# Side-chain replacements in a minibinder against a Thiomicrorhabdus DUF2358 protein

A tryptophan set among leucines, on a helix near the C-terminus, marked the site where a 64-residue, three-helix minibinder was modelled on its target, a DUF2358 domain-containing protein from Thiomicrorhabdus. All structures and outcomes below were computed, and none was confirmed by experiment.

Target sequence: MNSQITNILLKQENLKINLEAYASAFENLSSENYRITLEPLFCEQVFFQDPFNKVTGKEATLNIFAHMFSTLQSPKFTVTHACLQRARKAHRINQTEFIGMLYWQFEFSTQNSKKMHCFDGMSKVTFNRQGLISSHIDYWDPTEVVYEKVPLLSWLVKKVRQKLSVPT

Starting binder: SNEEVERYKAQAAEELRAQGQSEEAVDVGGQIVETAVKILNGEDEPGDVQKLQYLLVELNNLLN

The predicted pose of the binder on its target:
Amino acid sequence: MNSQITNILLKQENLKINLEAYASAFENLSSENYRITLEPLFCEQVFFQDPFNKVTGKEATLNIFAHMFSTLQSPKFTVTHACLQRARKAHRINQTEFIGMLYWQFEFSTQNSKKMHCFDGMSKVTFNRQGLISSHIDYWDPTEVVYEKVPLLSWLVKKVRQKLSVPT
Amino acid sequence: SNEEVERYKAQAAEELRAQGQSEEAVDVGGQIVETAVKILNGEDEPGDVQKLQYLLVELNNLLN
């Protein structure tokens, strides 16, 4: 067997294991365990992005989860799909060779209401050479219905997004 | 200003009530206004951006 092919297959298998561990970690997060669970999975300069946040660094990323648990009651991820995909053009310079793709549902309540809320989303995950997570980018849209039905809130949210996207 | 926030909250409440939305939705809409204005004015506390995200999801789930 060609040694290049063998190395790619071993890397792919190892990254699949790491992606599954990440998915399982998300499903088992609690206010008591999120740091010890997630910290060893991230590289030091991990990049984390969602619709409102763009941060670099392990501590900044862990603080996003700290705020989730301080704000929400009973937050819960269910990761229904996880796949690792090799880039179609992996031989190109600056092309990420493998990406992880997670599809999940997120449930929560707030301290003001016991009503459960839910939304779904997707995450793009990349890894460094040591197999640690180097980036995590969330794709979800909290504003689809708000944009259609509540013009003032849509306008305010757009202004917030603009402010957060522009360097000060 | 507190006057600006109250004006925006009143407008959001009017828009939501005109659609027949619940008072729970009106309350969440008011919290969205408060949080968004704090962020826009640079007066936000740590976690307010995330709070805004979760309030938007909550409102989206409450709207008919």

In the starting model, binder helices 1 and 2 lay along the target stretch from K149 to K163, while helix 3 reached target T143, V146, V157 and L164. Each round was built on the best design so far, called the reference, and compared with it. Replacements always refer to the binder.

## 1. E58L

The predicted effect of E58L, in helix 3, was negative, and the reference was kept. The glutamate had made no steady target contact, whereas leucine packed against target F108 and H117. The contacts did not explain why this added hydrophobic packing was unhelpful.

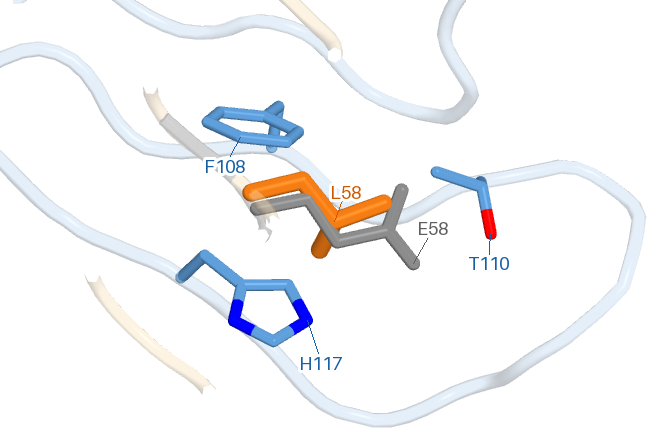
E58L beside target F108, T110 and H117, with the old side chain in gray, the new one in orange and target residues in blue. Here and below, any dashes link polar atoms that lie close in one sampled model; the description keeps to bonds found in a majority of the models.

## 2. N60Q

N60Q, also in helix 3, scored above the reference and was carried forward. Asparagine had only grazed target P142, V145 and V146, but glutamine packed on V145, probably helped by its extra methylene. Binder Q53 gained a hydrogen bond to the backbone of target F52 and binder Y54 reached target T71, although binder L56 lost target T143.

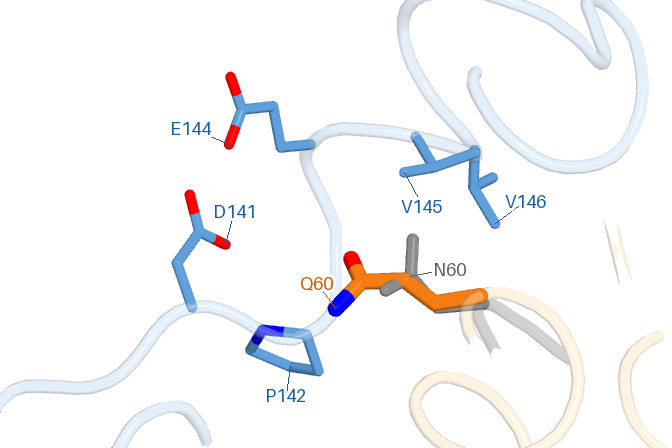
N60Q with target P142, V145, V146 and their neighbours.

## 3. L16I

With L16I in helix 1, the design came out behind in the prediction and was set aside. Both isomers packed on target V150. Some packing was gained elsewhere, but binder Q53 lost its hydrogen bond to the target F52 backbone and binder K51 left target T71. Isoleucine branches closer to the backbone than leucine, which may have altered how the binder sat.

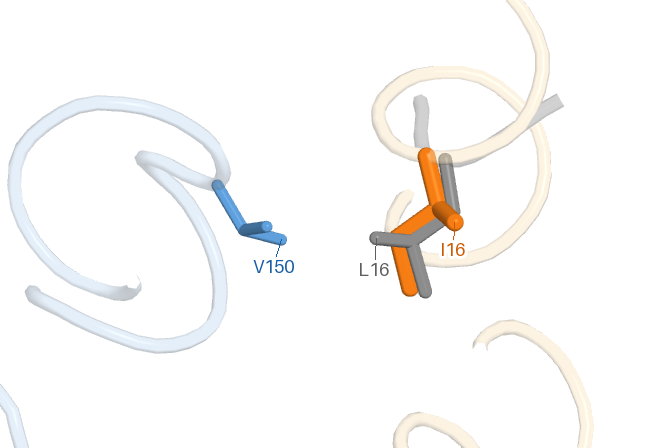
L16I next to target V150.

## 4. Q11G/Q53M/L59M/Q60L

Q11G/Q53M/L59M/Q60L, with one replacement in helix 1 and three in helix 3, was far inferior by the score and was dropped. The binder shifted on the target, and glycine retained little of Q11's packing against target L152. Binder Q53 had hydrogen-bonded to target N53 and the F52 backbone and packed on F52 and W140; methionine, lacking the amide, lay on target P142 and T143 instead.

Binder M59 and L60 both reached target Y147, and L60 added target F52 while keeping V145. The new hydrophobic contacts apparently did not make up for what was lost, but no single replacement could be blamed.

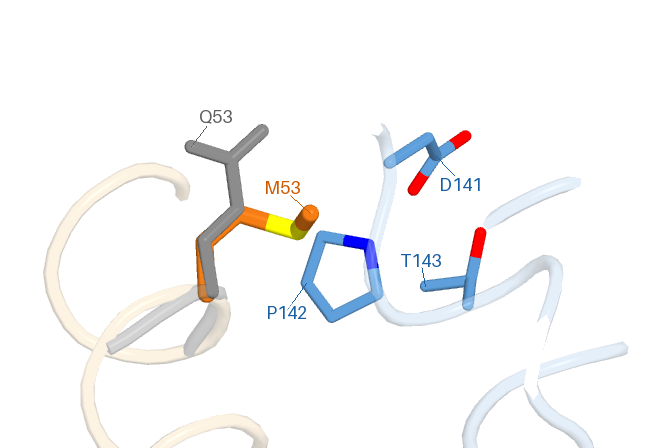
Q53M near target D141, P142 and T143, with the old binder superimposed on the new pose.

## 5. V57A

V57A, in helix 3, had a large negative predicted effect, so valine stayed. It had packed against three aromatic target residues, F108, F119 and W140, whereas alanine held no steady contact. Removing two methyl groups probably left this hydrophobic cluster unfilled. Contacts also disappeared as far away as binder E15, which lost its packing on target P151 and L152.

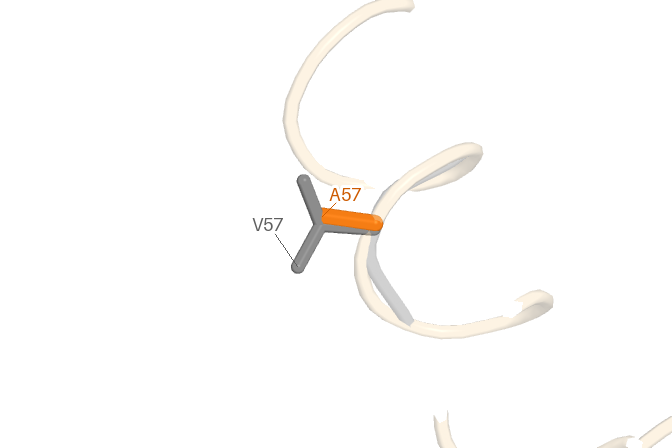
V57A, with the old binder superimposed on the new pose and no target residue near enough to draw.

## 6. Y54W/N61G

The helix 3 pair Y54W/N61G scored below the reference and was not kept. Tryptophan preserved the tyrosine's contacts with target M68, T71, L72 and F108 and added F106 and F119. Glycine, however, gave up the asparagine's hydrogen bond to the target C118 backbone and most of its packing on H117. Glycine also tends to destabilize helices, so it may have hidden a benefit from the larger ring, but the two were not tested separately.

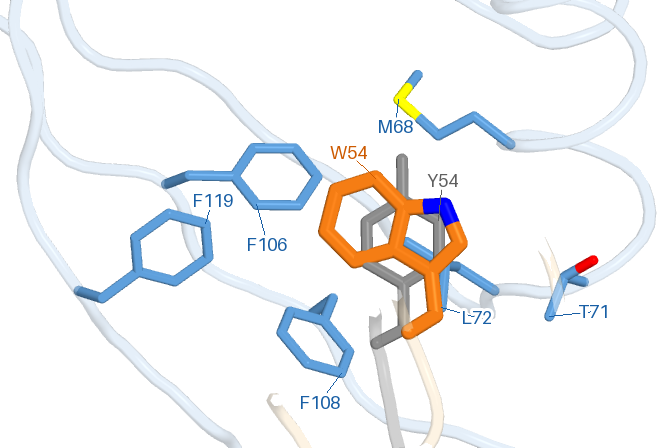
Y54W among target M68, T71, L72, F106, F108 and F119.

## 7. V49K/N61Q/L62F/L63R

V49K/N61Q/L62F/L63R, all in helix 3, came out ahead in the prediction and became the reference. Lysine kept the valine's packing on target F52 and L164, presumably through its aliphatic stem. Glutamine preserved both the target H117 contact and the hydrogen bond to the C118 backbone. Position 62 moved from target K115 to S113, while arginine gave up the leucine's packing on target V145 and placed a positive charge near target K149.

Elsewhere, binder V28 and Q31 engaged target N112, and binder V57 reached target P142. The gain belonged to the set as a whole and did not show that each member helped.

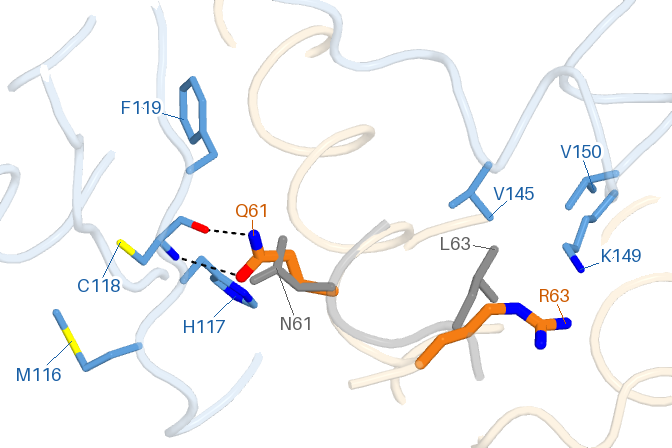
N61Q and L63R with target residues including H117, C118, V145 and K149.

## 8. V33T

V33T, in helix 2, scored about level with the reference and was not adopted. Threonine has nearly the shape of valine and packed on the same target residue, L156. This contact seemed to tolerate a hydroxyl in place of a methyl group.

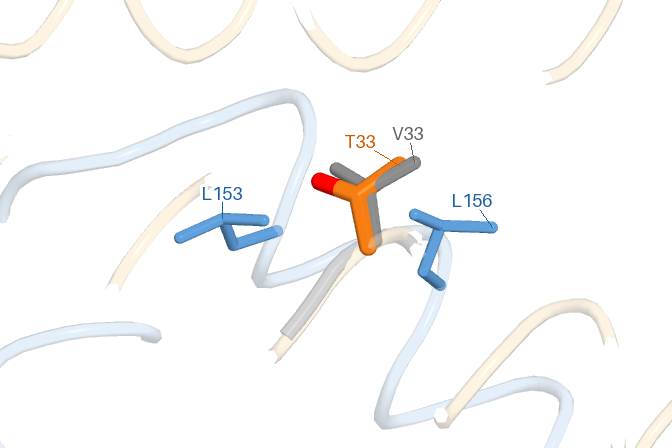
V33T beside target L153 and L156.

## 9. E15R/L56V

E15R/L56V, spanning helices 1 and 3, fell far behind in the prediction and was discarded. Binder E15 had packed on target P151 and hydrogen-bonded to the L152 backbone; arginine bonded to the K149 backbone instead and packed on V150 and P151. Binder L56 had bridged target F52, P142, V146 and V157, of which the shorter valine reached only P142. The binder V28 and Q31 contacts with target N112 also went. Lost packing at 56 was a plausible cause, though the charge reversal at 15 could have contributed.

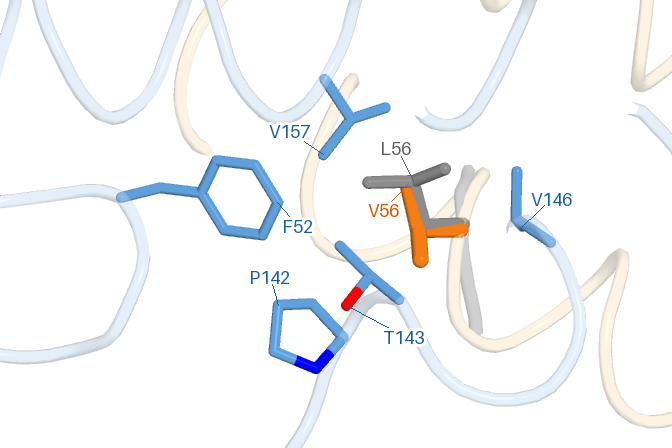
L56V with target F52, P142, T143, V146 and V157.

## 10. E24D/Q50T

For E24D/Q50T the predicted effect was positive, and both replacements were retained. Position 24, in helix 2, only brushed target N112 and S113 with either acid. In helix 3, binder Q50 had packed on target I64 and H67, hydrogen-bonding to H67 and the I64 backbone. Threonine kept the H67 packing and hydrogen-bonded to target N53 instead.

Binder Y54 also traded target T71 for F106 and W140. The shorter residue at 50 may have let helix 3 settle against these aromatics, although its share of the gain was not isolated.

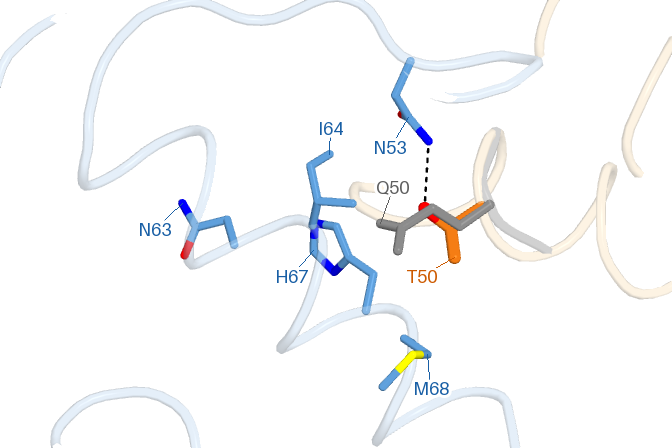
Q50T with target residues including N53, I64 and H67.

## 11. Q53F/L56F

Q53F/L56F, in helix 3, scored far below the reference, which was retained. Binder F53 still packed on target F52 and W140 and added P142, but it could not form the glutamine's hydrogen bonds to target D50 and the F52 backbone. Binder F56 kept target V146 and V157 while losing F52 and P142. The pose changed, and binder Y8 and Q11 came off target L152. Two rings one turn apart may have been too bulky, and the lost hydrogen bonds may have added to the cost.

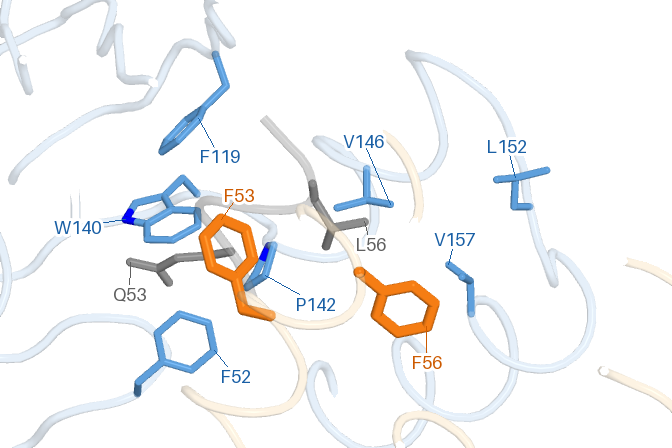
Q53F and L56F with target residues including F52, W140, P142, V146 and V157.

## 12. G30A

The predicted effect of G30A, in helix 2, was neutral, and glycine remained. Neither residue made steady contact with the target. Alanine generally favors a helix more than glycine does, but no benefit appeared at the interface.

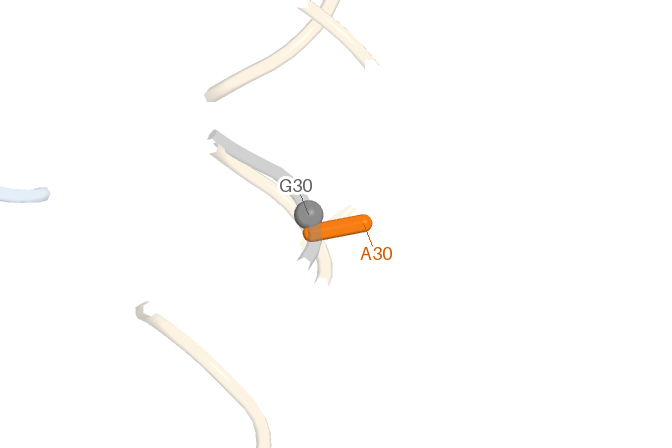
G30A, with no target residue close enough to be shown.

## 13. Y8R

Y8R, in helix 1, was inferior by the score and was not taken further. Tyrosine had covered target L152, W155 and L156, whereas arginine reached only the first two. A broad aromatic ring probably suited this nonpolar helix face better than a flexible, charged chain.

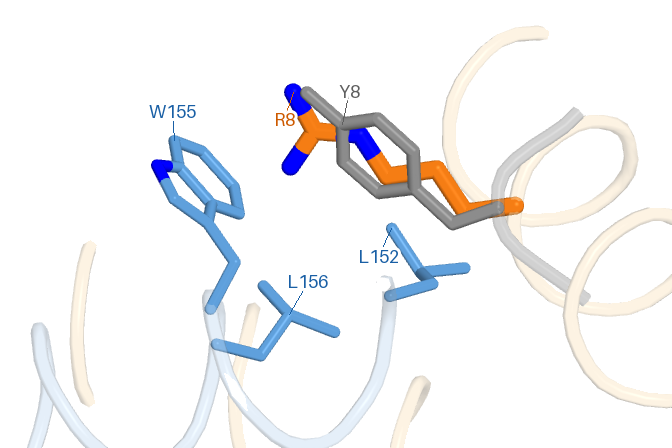
Y8R against target L152, W155 and L156.

## 14. R63L

R63L, which restored the original leucine at the end of helix 3, was superior by the score and became the reference. Arginine had made only marginal contact with target V145. Leucine packed on target V145, V146 and K149, and its backbone hydrogen-bonded to K149. Binder L59 also gained target V146, and the binder L40 backbone bonded to target K163.

A nonpolar side chain appeared to suit this patch of valines beside a lysine. The result suggested that round 7 had gained despite its arginine.

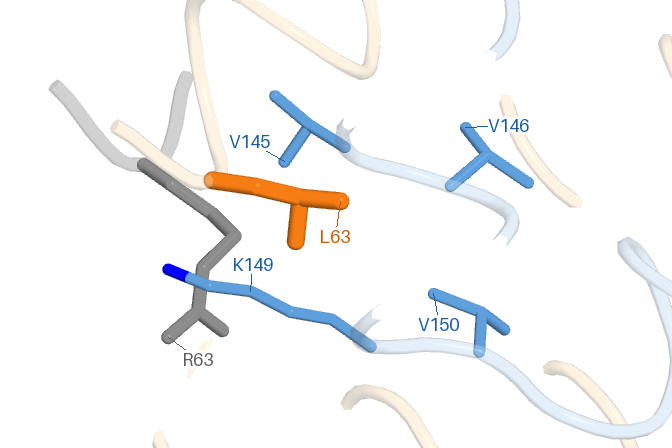
R63L with target V145, V146, K149 and V150.

## 15. I39V/L56I

I39V/L56I, in helices 2 and 3, had a strongly negative predicted effect and was dropped. Valine kept the isoleucine's contact with target L164 but lost V160. At 56, isoleucine held target F52, P142 and V157 while exchanging V146 for T143. The hydrogen bond from the binder L40 backbone to target K163 also disappeared. The cost was large for such conservative replacements, suggesting a close fit at one or both positions.

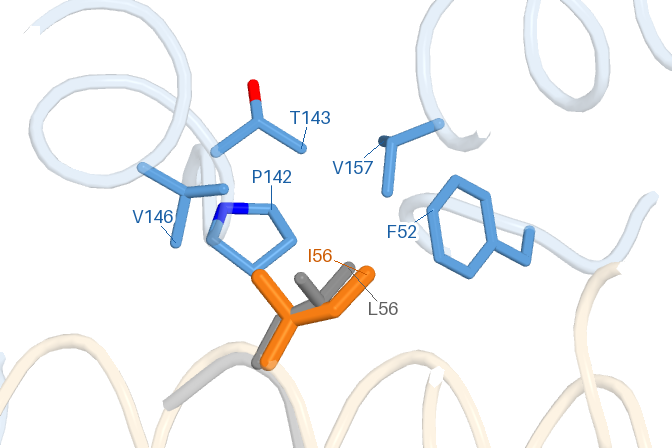
L56I with target F52, P142, T143, V146 and V157.

## 16. D24N

D24N, in helix 2, came out about even in the prediction, leaving the reference unchanged. Both side chains only skimmed target N112 and S113, so the charge at this peripheral position seemed to matter little.

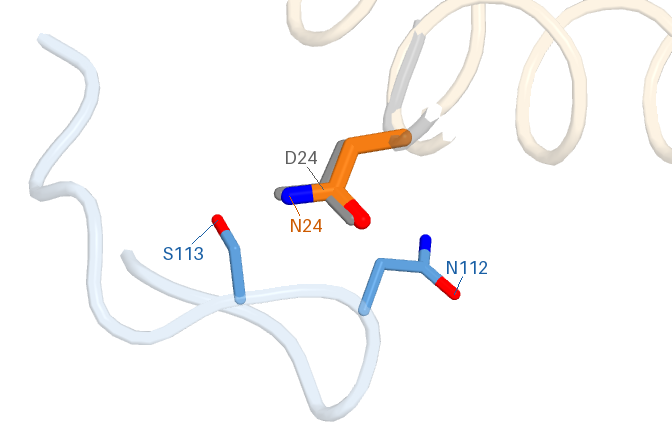
D24N near target N112 and S113.

## Final design and target preferences

The best design was that of round 14, which carried E24D/V49K/Q50T/N60Q/N61Q/L62F relative to the start. It scored far above the starting binder, and its interface was predicted with confidence.

Final binder: SNEEVERYKAQAAEELRAQGQSEDAVDVGGQIVETAVKILNGEDEPGDKTKLQYLLVELQQFLN

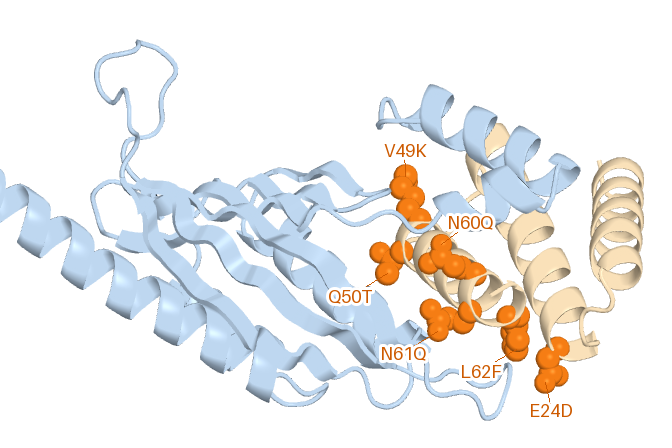
The final complex, with the target in pale blue, the binder in pale orange and the side chains that differ from the start as orange spheres.

The predictions favored a closely fitted, mostly nonpolar interface centred on binder helix 3. Single replacements supported valine over alanine at 57, against target F108, F119, W140 and P142; glutamine over asparagine at 60, against target V145; and leucine over arginine at 63, beside target V145, V146 and K149. In helix 1 they supported tyrosine at 8, on target L152 and W155, and leucine at 16, on target V150.

Combined replacements pointed less directly to leucine at 56, between target F52, P142, V146 and V157, since every design with valine, phenylalanine or isoleucine there scored far lower. Similar evidence favored keeping binder E15, I39 and Y54, an amide at 53 to bond with target D50 and the F52 backbone, and an amide at 61 for the target C118 backbone. Positions 24, 30 and 33 tolerated the small changes tried.

The predictions argued against shrinking or reshaping well-packed side chains, putting arginine on the nonpolar patches, and trading polar residues for hydrophobic ones merely to add packing. They preferred glutamate to leucine at binder position 58, and in the final model that glutamate hydrogen-bonded to target T110 and N112.